# Questions and Answers on a Nanobody for a Helical, Charge-Dotted Surface

Q: What chemical problem does this site pose?

A: The target is a GYD domain-containing protein from Acidimicrobiales. The site is mostly helical. Small residues (A14, G17, A32, A72) leave shallow nonpolar patches, with charged E13, R26, E35 and K71 and polar Q21, Q29 and S36 set among them. A binder has to cover the patches and still satisfy the charges and polar groups.

Target sequence: MPKAVMFGKYSTEAWKGAVEQGATARETQVRALFESLGASLDGFYMLPGGDWDFMLMVDVPGADTLAAVKKAVSPTGAVVAQDTRVIMTAAEFDASGSGSYNAPNG

Q: What is the starting point?

A: A nanobody, which is the first reference. Residues are numbered sequentially along each chain.

Starting binder: QVQLQESGGGLVQAGGSLRLSCAASGNSVSGFLMGWYRQAPGKEREFVAGILREYSNAADSVKGRFTISRDNAKNTVYLQMNSLKPEDTAVYYCAAIDLRRFLDYWGQGTQVTVSS

Predicted structure:
């Protein structure tokens, strides 16, 4: 199952909710979202510095799951910017073919 | 404000079926992430099924047996539970998450007891 990292920035309104309920409660809500979309949250981190407010790691069945999240969340205005990257472990990177894709060697 | 009321719980024999309902009032939940959770005595609350617009999923332990659905005109979410097992015995809770504000609302729960 592919793994992604998502960086995001909360709106003021979403920040009020996160402060009132706490970041632990926010993580629970994010886990519920991904579970409802067939994905699995691996980690959720609040970012105290920099331009992003949170980073999360998620296992997804494919890009359509990430699109579904974006379609569901973006119209609400809760996350006003995001940057999502598919990631690989070093071992997964080493198993990938150079210049072309073949069946993984394990 | 959103208030959630579960109904449809009860005692049922193993292999039987129940349909739980979660009626929402105070505001429309058509855009909310709706879910069912359960908690058996001495255990932590666990995800059962969730629905967001046209997307839905159920936990692996109940997949194929439980189906979540919604009726936006009635502001109601359902959990159809088929092929019930004694390990499904728990209090079932409905939850609504306002995706915009990531605020959640919970019902008081309905007891489901599955006998051998």
């Amino acid at each position: 199952m592919p793994k992604a990292v998502m960086f995001g920035k909360y709106s003021t309104e979403a920040w009020k909710g996160a402060v009132e309920q706490g970041a632990t409660a926010r993580e629970t809500q994010v886990r519920a979202l991904f579970e409802s979309l067939g994905a699995s949250l691996d980690g959720f981190y609040m970012l105290p510095g920099g331009d992003w407010d949170f980073m999360l790691m998620v296992d997804v069945p494919g890009a359509d799951t990430l699109a579904a999240v974006k379609k569901a969340v973006s119209p609400t205005g809760a996350v006003v910017a995001q940057d999502t990257r598919v990631i690989m472990t070093a071992a997964e990177f080493d198993a990938s073919g150079s210049g072309s894709y073949n069946a993984p060697n394990g | 404000q959103v208030q959630l009321q579960e109904s449809g719980g009860g005692l049922v024999q193993a292999g039987g079926s129940l349909r739980l309902s979660c009626a929402a009032s105070g505001n429309s939940v058509s855009g909310f992430l709706m879910g069912w959770y359960r908690q058996a005595p001495g255990k932590e609350r666990e995800f059962v099924a969730g629905i967001l617009r046209e997307y839905s999923n159920a936990a692996d332990s109940v997949k194929g047996r439980f189906t979540i659905s919604r009726d936006n005109a009635k502001n109601t979410v359902y959990l159809q539970m088929n092929s019930l097992k004694p390990e499904d015995t728990a209090v079932y809770y409905c939850a609504a998450i306002d995706l915009r504000r990531f605020l959640d609302y919970w019902g008081q729960g309905t007891q489901v007891t599955v006998s051998s």

In the model, the binder's L33 (CDR1) sits against the target's A32 and L33. In CDR2, L52 touches A72, Y55 covers L37 and A68, and N57 hydrogen-bonds to the backbone of E35. In CDR3, R100 and R101 form salt bridges with E13, while F102 lies over R26, Q29, V30 and A78.

Q: How far can these answers be trusted?

A: Structures and outcomes alike are computed by a structure prediction model; no experiment has checked them.

## 1. N57Y and F102H

Q: Does N57Y with F102H improve binding to the target?

A: No, predicted binding is far worse. In the reference, N57 bonds to E35's backbone through its side chain, and F102 makes broad contact around R26 and Q29. The variant yields no pose reliable enough to read. Tyrosine may be too bulky to replace the compact, polar N57, but the two substitutions aren't separated. The reference stays.

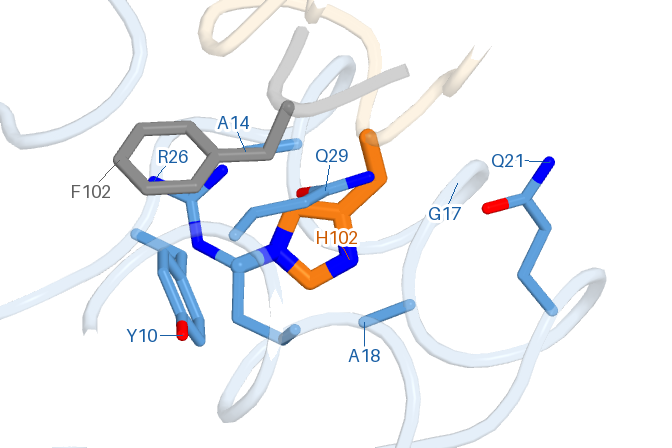
Close-up of F102H near the target's Y10, A14, R26 and Q29, with the old side chain gray, the new one orange and the target's residues blue. In every panel, a dashed line is a polar contact in that particular model; the text counts only contacts that most of the models share.

## 2. L33F and Y55R

Q: Does L33F with Y55R hurt the binder's binding?

A: Yes, it is predicted to hurt badly. F33 still touches the target's A32 but trades L33 for S36. R55 keeps A68, loses L37 and gains a salt bridge with D64. That new charge pair may not repay the lost aromatic contact with L37. The reference is unchanged.

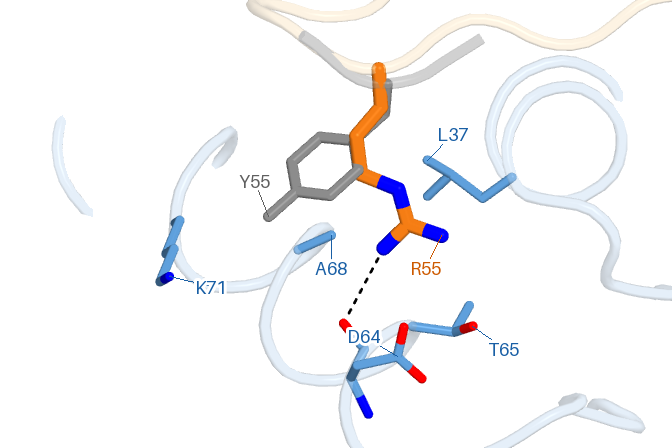
Close-up of Y55R with the target's L37, D64, A68 and K71.

## 3. G50R and D104N

Q: Does G50R with D104N disrupt the binder's association with the target?

A: Yes, association is predicted to be severely disrupted. G50 (CDR2) only grazes the target's S36, and D104 (CDR3) makes just slight contact with Q21 and Q29. No dependable pose emerges, so new contacts can't be described. A long arginine may not fit where glycine had no side chain at all. The reference stays.

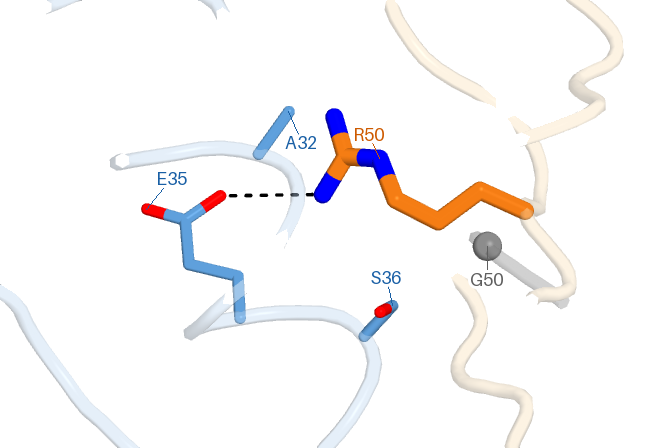
Close-up of G50R beside the target's A32, E35 and S36.

## 4. A58P, I97F, F102N and D104T

Q: If we swap in the A58P, I97F, F102N and D104T variant, does the binder hold onto the target any differently?

A: Yes, it is predicted to hold on better. N102 gives up F102's contacts with Q29, V30 and A78, but its side chain bonds to A14's backbone and it nestles against A14, G17 and R26. F97 adds A32 to the Q29 contact, and T104 gains a backbone hydrogen bond to Q21. P58, like A58, has no steady contact. Asparagine's polarity may suit this spot, though credit can't be divided among the four. All four carry forward into the new reference.

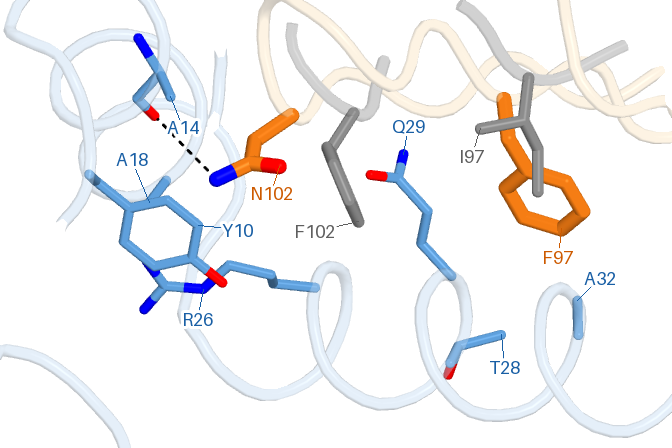
Close-up of F102N and I97F with the target's A14, R26, Q29 and A32.

## 5. R53G, F97L and N102D

Q: Any binding benefit from R53G, F97L and N102D?

A: None predicted; together they are a large liability. In the reference, R53 (CDR2) bonds to the backbone of K71 and A72 and lies against A72. F97 covers Q29 and A32, and N102 holds A14's backbone. The variant's pose is too uncertain to interpret. Glycine has no side chain to replace R53's contacts, which may be part of the cost. The reference stays.

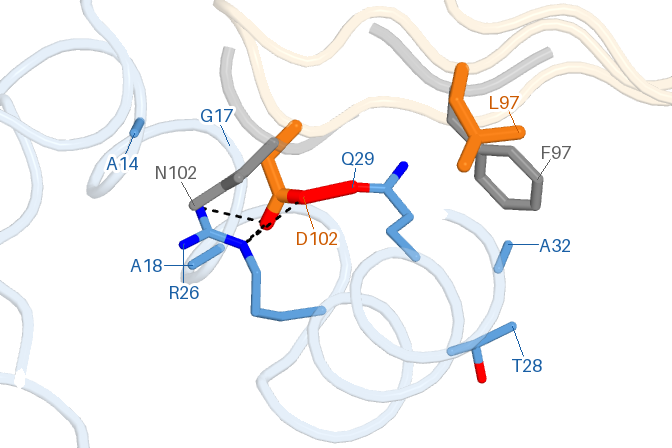
Close-up of N102D and F97L with the target's A14, G17, R26, Q29 and A32.

## 6. G50T and I51V

Q: Does G50T with I51V improve binding to the target?

A: No, predicted binding is far worse. T50 gains a firmer contact with the target's S36, and V51 loses I51's faint touch there. Meanwhile, the neighboring L52 and R53 lose their contact with A72, and Y55 loses A68. Extra bulk at position 50 may unsettle the rest of CDR2. The reference is kept.

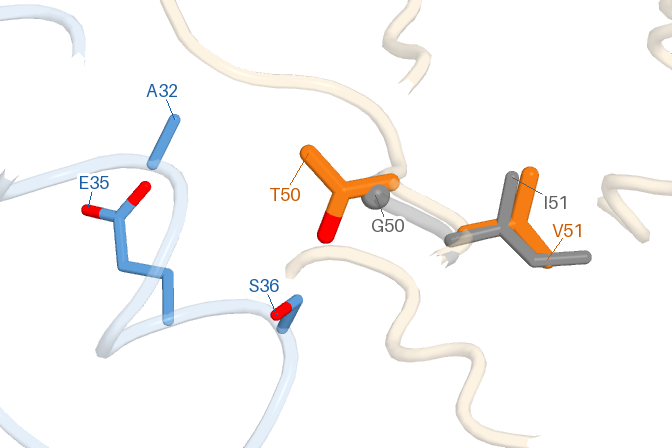
Close-up of G50T and I51V with the target's A32, E35 and S36.

## 7. N57D, R100H, R101K and T104V

Q: Does combining N57D, R100H, R101K and T104V hurt the binder's binding?

A: Yes, by a wide margin in the prediction. H100 and K101 still touch E13, but both salt bridges to it are gone. D57 loses the side-chain bond to E35's backbone, while V104 keeps the backbone bond to Q21. Weaker charge pairing with E13 is a plausible cause, though four changes are mixed here. The reference stays.

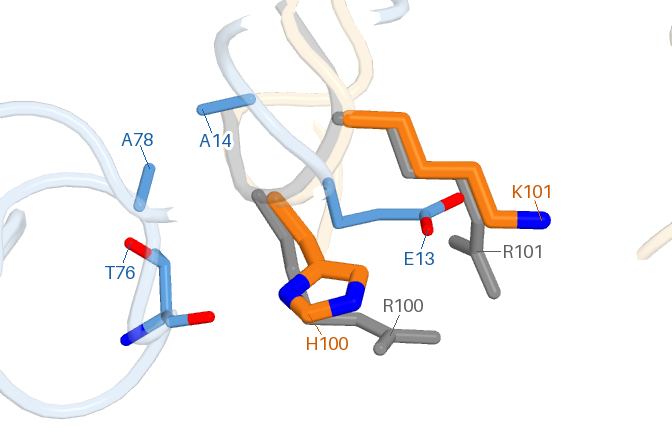
Close-up of R100H and R101K with the target's E13, A14, T76 and A78.

## 8. L33P, D98L, R100Y and R101M

Q: Does the set L33P, D98L, R100Y and R101M disrupt the binder's association with the target?

A: Yes, a large disruption is predicted. L33 covers the target's A32 and L33, D98 merely brushes Q29, and the two arginines pair with E13. The model finds no trustworthy placement for the variant. Neither tyrosine nor methionine carries a positive charge to offer E13, which may contribute. The reference is unchanged.

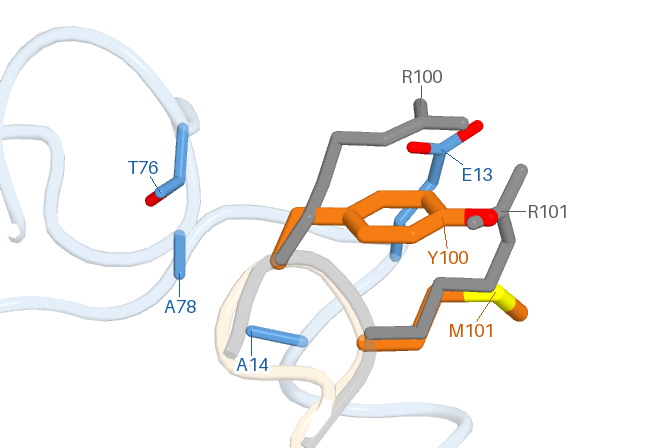
Close-up of R100Y and R101M with the target's E13, A14, T76 and A78.

## 9. L33H, Y55M and N102Y

Q: If we swap in the L33H, Y55M and N102Y variant, does the binder hold onto the target any differently?

A: Yes, it is predicted to lose much of its hold. H33 keeps its old contacts and adds a hydrogen bond to S36, and M55 still touches L37 and A68. Y102 spreads over Y10, A14, R26, Q29 and A78, but the bond to A14's backbone disappears. More surface at position 102 may not make up for that polar contact. The reference stays.

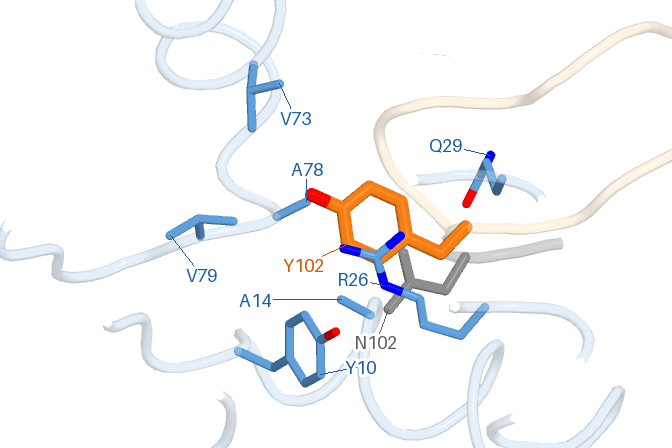
Close-up of N102Y with the target's Y10, A14, R26, Q29 and A78.

## 10. L52I and T104V

Q: Any binding benefit from L52I with T104V?

A: Yes, a predicted benefit. I52 (CDR2) keeps A72 and also reaches the target's L33. V104 retains the backbone bond to Q21, which doesn't depend on its side chain. N102 gains a hydrogen bond to Q29, while R53 loses its bond to A72's backbone. The added nonpolar contact at I52 may help, but the pair isn't separated. Both substitutions join the reference.

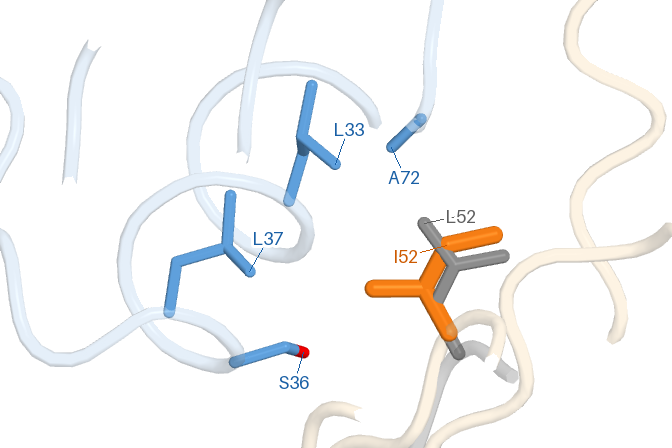
Close-up of L52I with the target's L33, S36, L37 and A72.

## 11. G50D, R53M, N102L and V104I

Q: Does the G50D, R53M, N102L and V104I combination improve binding to the target?

A: No, predicted binding is worse. D50 gains a hydrogen bond to S36, M53 adds K71 to its A72 contact, and I104 reaches A25. L102, however, keeps only nonbonded contact with Y10, A14 and R26. Leucine's nonpolar side chain can't replace asparagine's hydrogen bonds, a likely part of the loss. The reference stays.

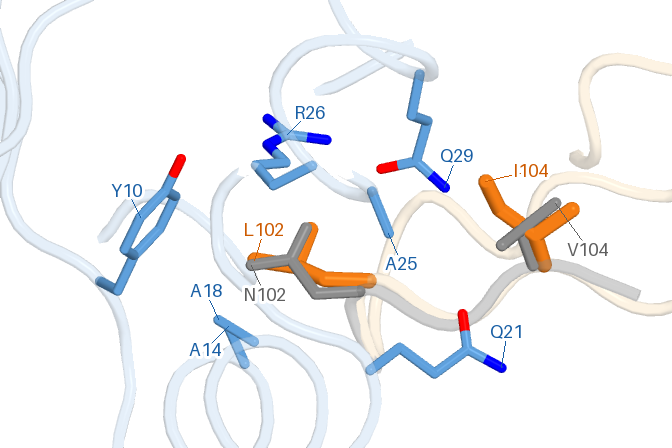
Close-up of N102L and V104I with the target's A14, Q21, A25, R26 and Q29.

## 12. L33M and R53F

Q: Does L33M with R53F hurt the binder's binding?

A: Yes, predicted binding is worse. Yet M33 keeps the target's A32 and L33 and adds Q29, and F53 still rests on A72, as R53 did. These contacts don't explain the loss, and the variant can't say which substitution causes it. The reference is retained.

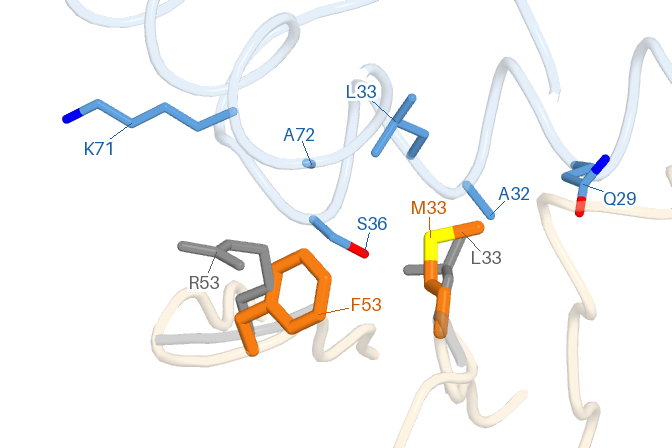
Close-up of L33M and R53F with the target's Q29, A32, L33, K71 and A72.

## 13. F32Y, R101G and N102G

Q: Does the trio F32Y, R101G and N102G disrupt the binder's association with the target?

A: Yes, strongly, by prediction. Position 32 (CDR1) has no steady contact before or after. G101 loses E13 entirely, and R100's salt bridge with E13 goes too. G102 only skims Q21, R26 and Q29. Glycine lacks the side chains that made these contacts, the likeliest reason for the drop. The reference stays.

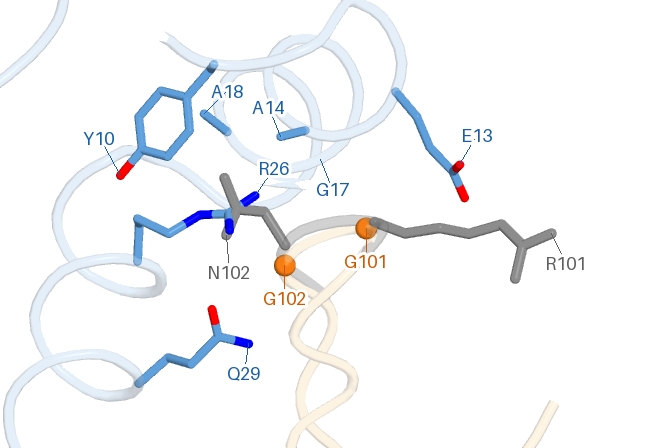
Close-up of N102G and R101G with the target's E13, A14, G17, R26 and Q29.

## 14. G50K and L99D

Q: If we swap in the G50K and L99D variant, does the binder hold onto the target any differently?

A: Yes, it is predicted to lose hold by a large margin. G50 sits lightly by S36, and L99 (CDR3) rests on Q29 and T76. No pose can be read with confidence. A charged aspartate may be a poor stand-in for nonpolar leucine, but G50K could equally be responsible. The reference is unchanged.

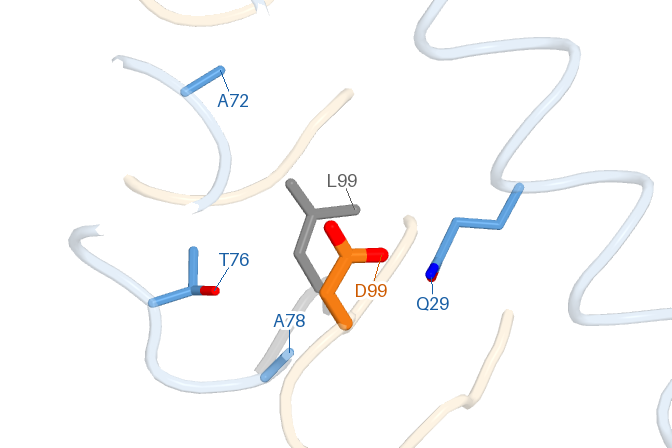
Close-up of L99D, laid onto the earlier design's pose, with the target's Q29, A72, T76 and A78.

## 15. L33M, Y55I and D98A

Q: Any binding benefit from L33M, Y55I and D98A?

A: None; the prediction makes it a large liability. M33 again adds Q29 to its contacts, and A98 touches Q29 as lightly as D98 did. I55 keeps L37 but drops A68. Isoleucine lacks tyrosine's aromatic ring, which may matter here, though the three changes come together. The reference stays.

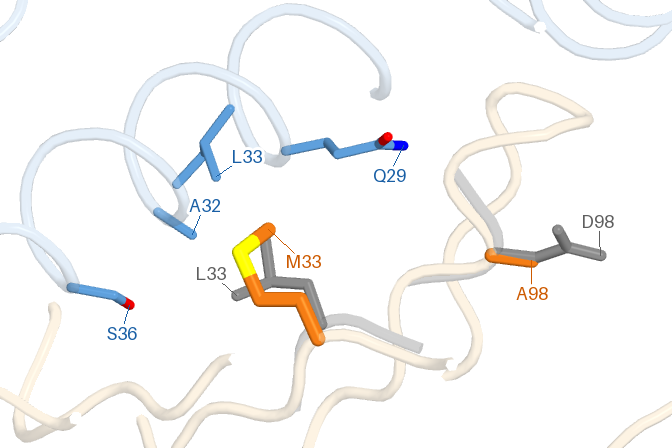
Close-up of L33M and D98A with the target's Q29, A32, L33 and S36.

## 16. L33Y, S56T, R100Y and N102R

Q: Does the L33Y, S56T, R100Y and N102R set improve binding to the target?

A: No, predicted binding is far worse. The reference has L33 on A32 and L33, S56 (CDR2) just touching S36, R100 paired with E13, and N102 bonded around A14 and R26. The variant has no pose firm enough to compare. R102 would put a positive charge near the target's positive R26, a possible source of repulsion. The reference is kept.

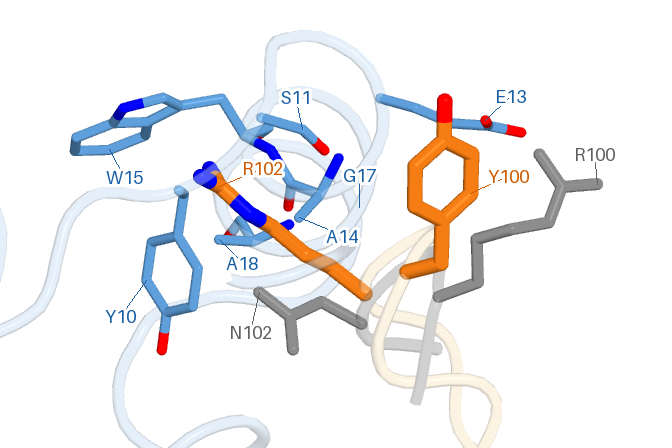
Close-up of N102R and R100Y, laid onto the earlier design's pose, with the target's Y10, E13, A14 and G17.

## 17. G50L, I52M, R101T and N102R

Q: Does the G50L, I52M, R101T and N102R variant hurt the binder's binding?

A: Yes, severely, according to the prediction. It changes G50 beside S36, I52 on L33 and A72, R101 in its salt bridge with E13, and N102 near A14 and R26. Again the pose can't be trusted. Uncharged threonine can't form a salt bridge with E13, one plausible cost among four. The reference stays.

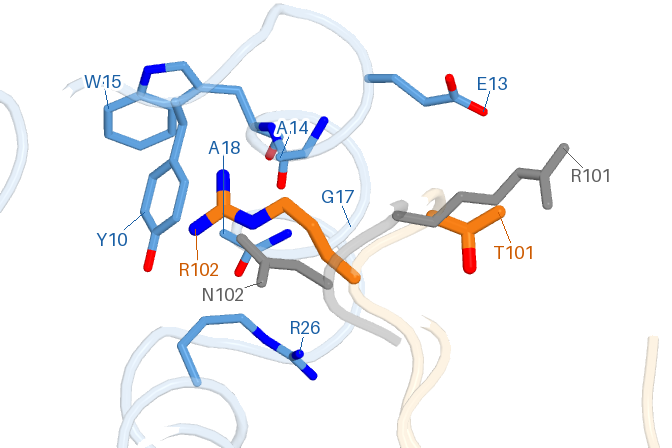
Close-up of N102R and R101T, laid onto the earlier design's pose, with the target's E13, A14, G17 and R26.

## 18. R53L, F97G and L99V

Q: Does R53L with F97G and L99V disrupt the binder's association with the target?

A: No, association is predicted to be promoted. L53 keeps A72 and adds K71. V99 exchanges Q29 for V73 while holding T76. G97 gives up most of F97's contact, leaving a slight touch on Q29, and V104 now meets Q29. The nonpolar match between V99 and V73 may help, but no variant isolates it. All three substitutions enter the reference.

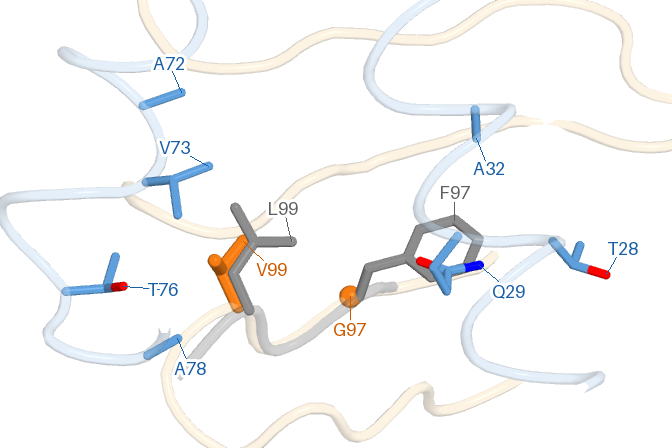
Close-up of L99V and F97G with the target's T28, Q29, A32, V73 and T76.

## 19. I52F and L103V

Q: If we swap in the I52F and L103V variant, does the binder hold onto the target any differently?

A: Yes, it is predicted to lose hold badly. F52 still covers L33 and A72, and V103 (CDR3) still covers G17 and Q21. Around them, L53 loses K71, V99 loses V73 and N102 loses Y10. Phenylalanine's extra size may disturb these neighbors. The reference stands.

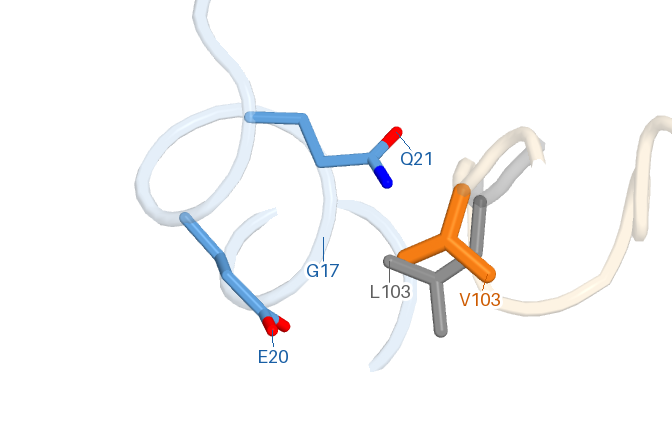
Close-up of L103V with the target's G17, E20 and Q21.

## The overall best

Q: Which design comes out ahead?

A: The reference set by R53L, F97G and L99V, which also carries A58P, F102N, L52I and the valine at 104. It is predicted to bind far better than the starting design, with a confident modelled interface.

Final binder: QVQLQESGGGLVQAGGSLRLSCAASGNSVSGFLMGWYRQAPGKEREFVAGIILEYSNPADSVKGRFTISRDNAKNTVYLQMNSLKPEDTAVYYCAAGDVRRNLVYWGQGTQVTVSS

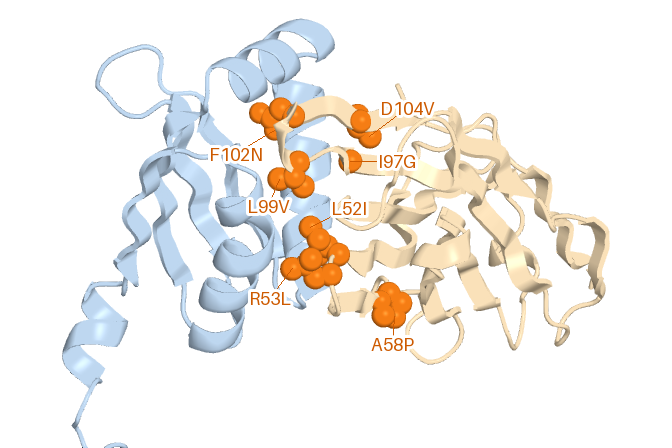
The whole final complex, with the target pale blue, the binder pale orange and the side chains that differ from the start shown as orange spheres.

## What this target wants from a binder

Q: Which positions carry the interface, and what does each need?

A: The predictions favor arginine at 100 and 101, facing E13; every replacement tried, even lysine at 101, comes out far worse in its combination. At 102 they favor asparagine, whose side chain bonds to A14's backbone. Aromatic, charged, leucine and glycine alternatives all rank lower.

In CDR2, the predictions favor isoleucine at 52 and leucine at 53 against the A72 patch, tyrosine at 55 over L37 and A68, and asparagine at 57 for E35's backbone. L33 is best left alone, as is L103, tested only once. Valine suits 99 and 104.

Q: What should be avoided?

A: Side chains at position 50, where every replacement for glycine accompanies a loss, and loss of positive charge opposite E13. Position 97 stays unsettled, since phenylalanine and later glycine both arrive in improved combinations. Nearly all these lessons come from grouped substitutions, so they are leanings, not proofs.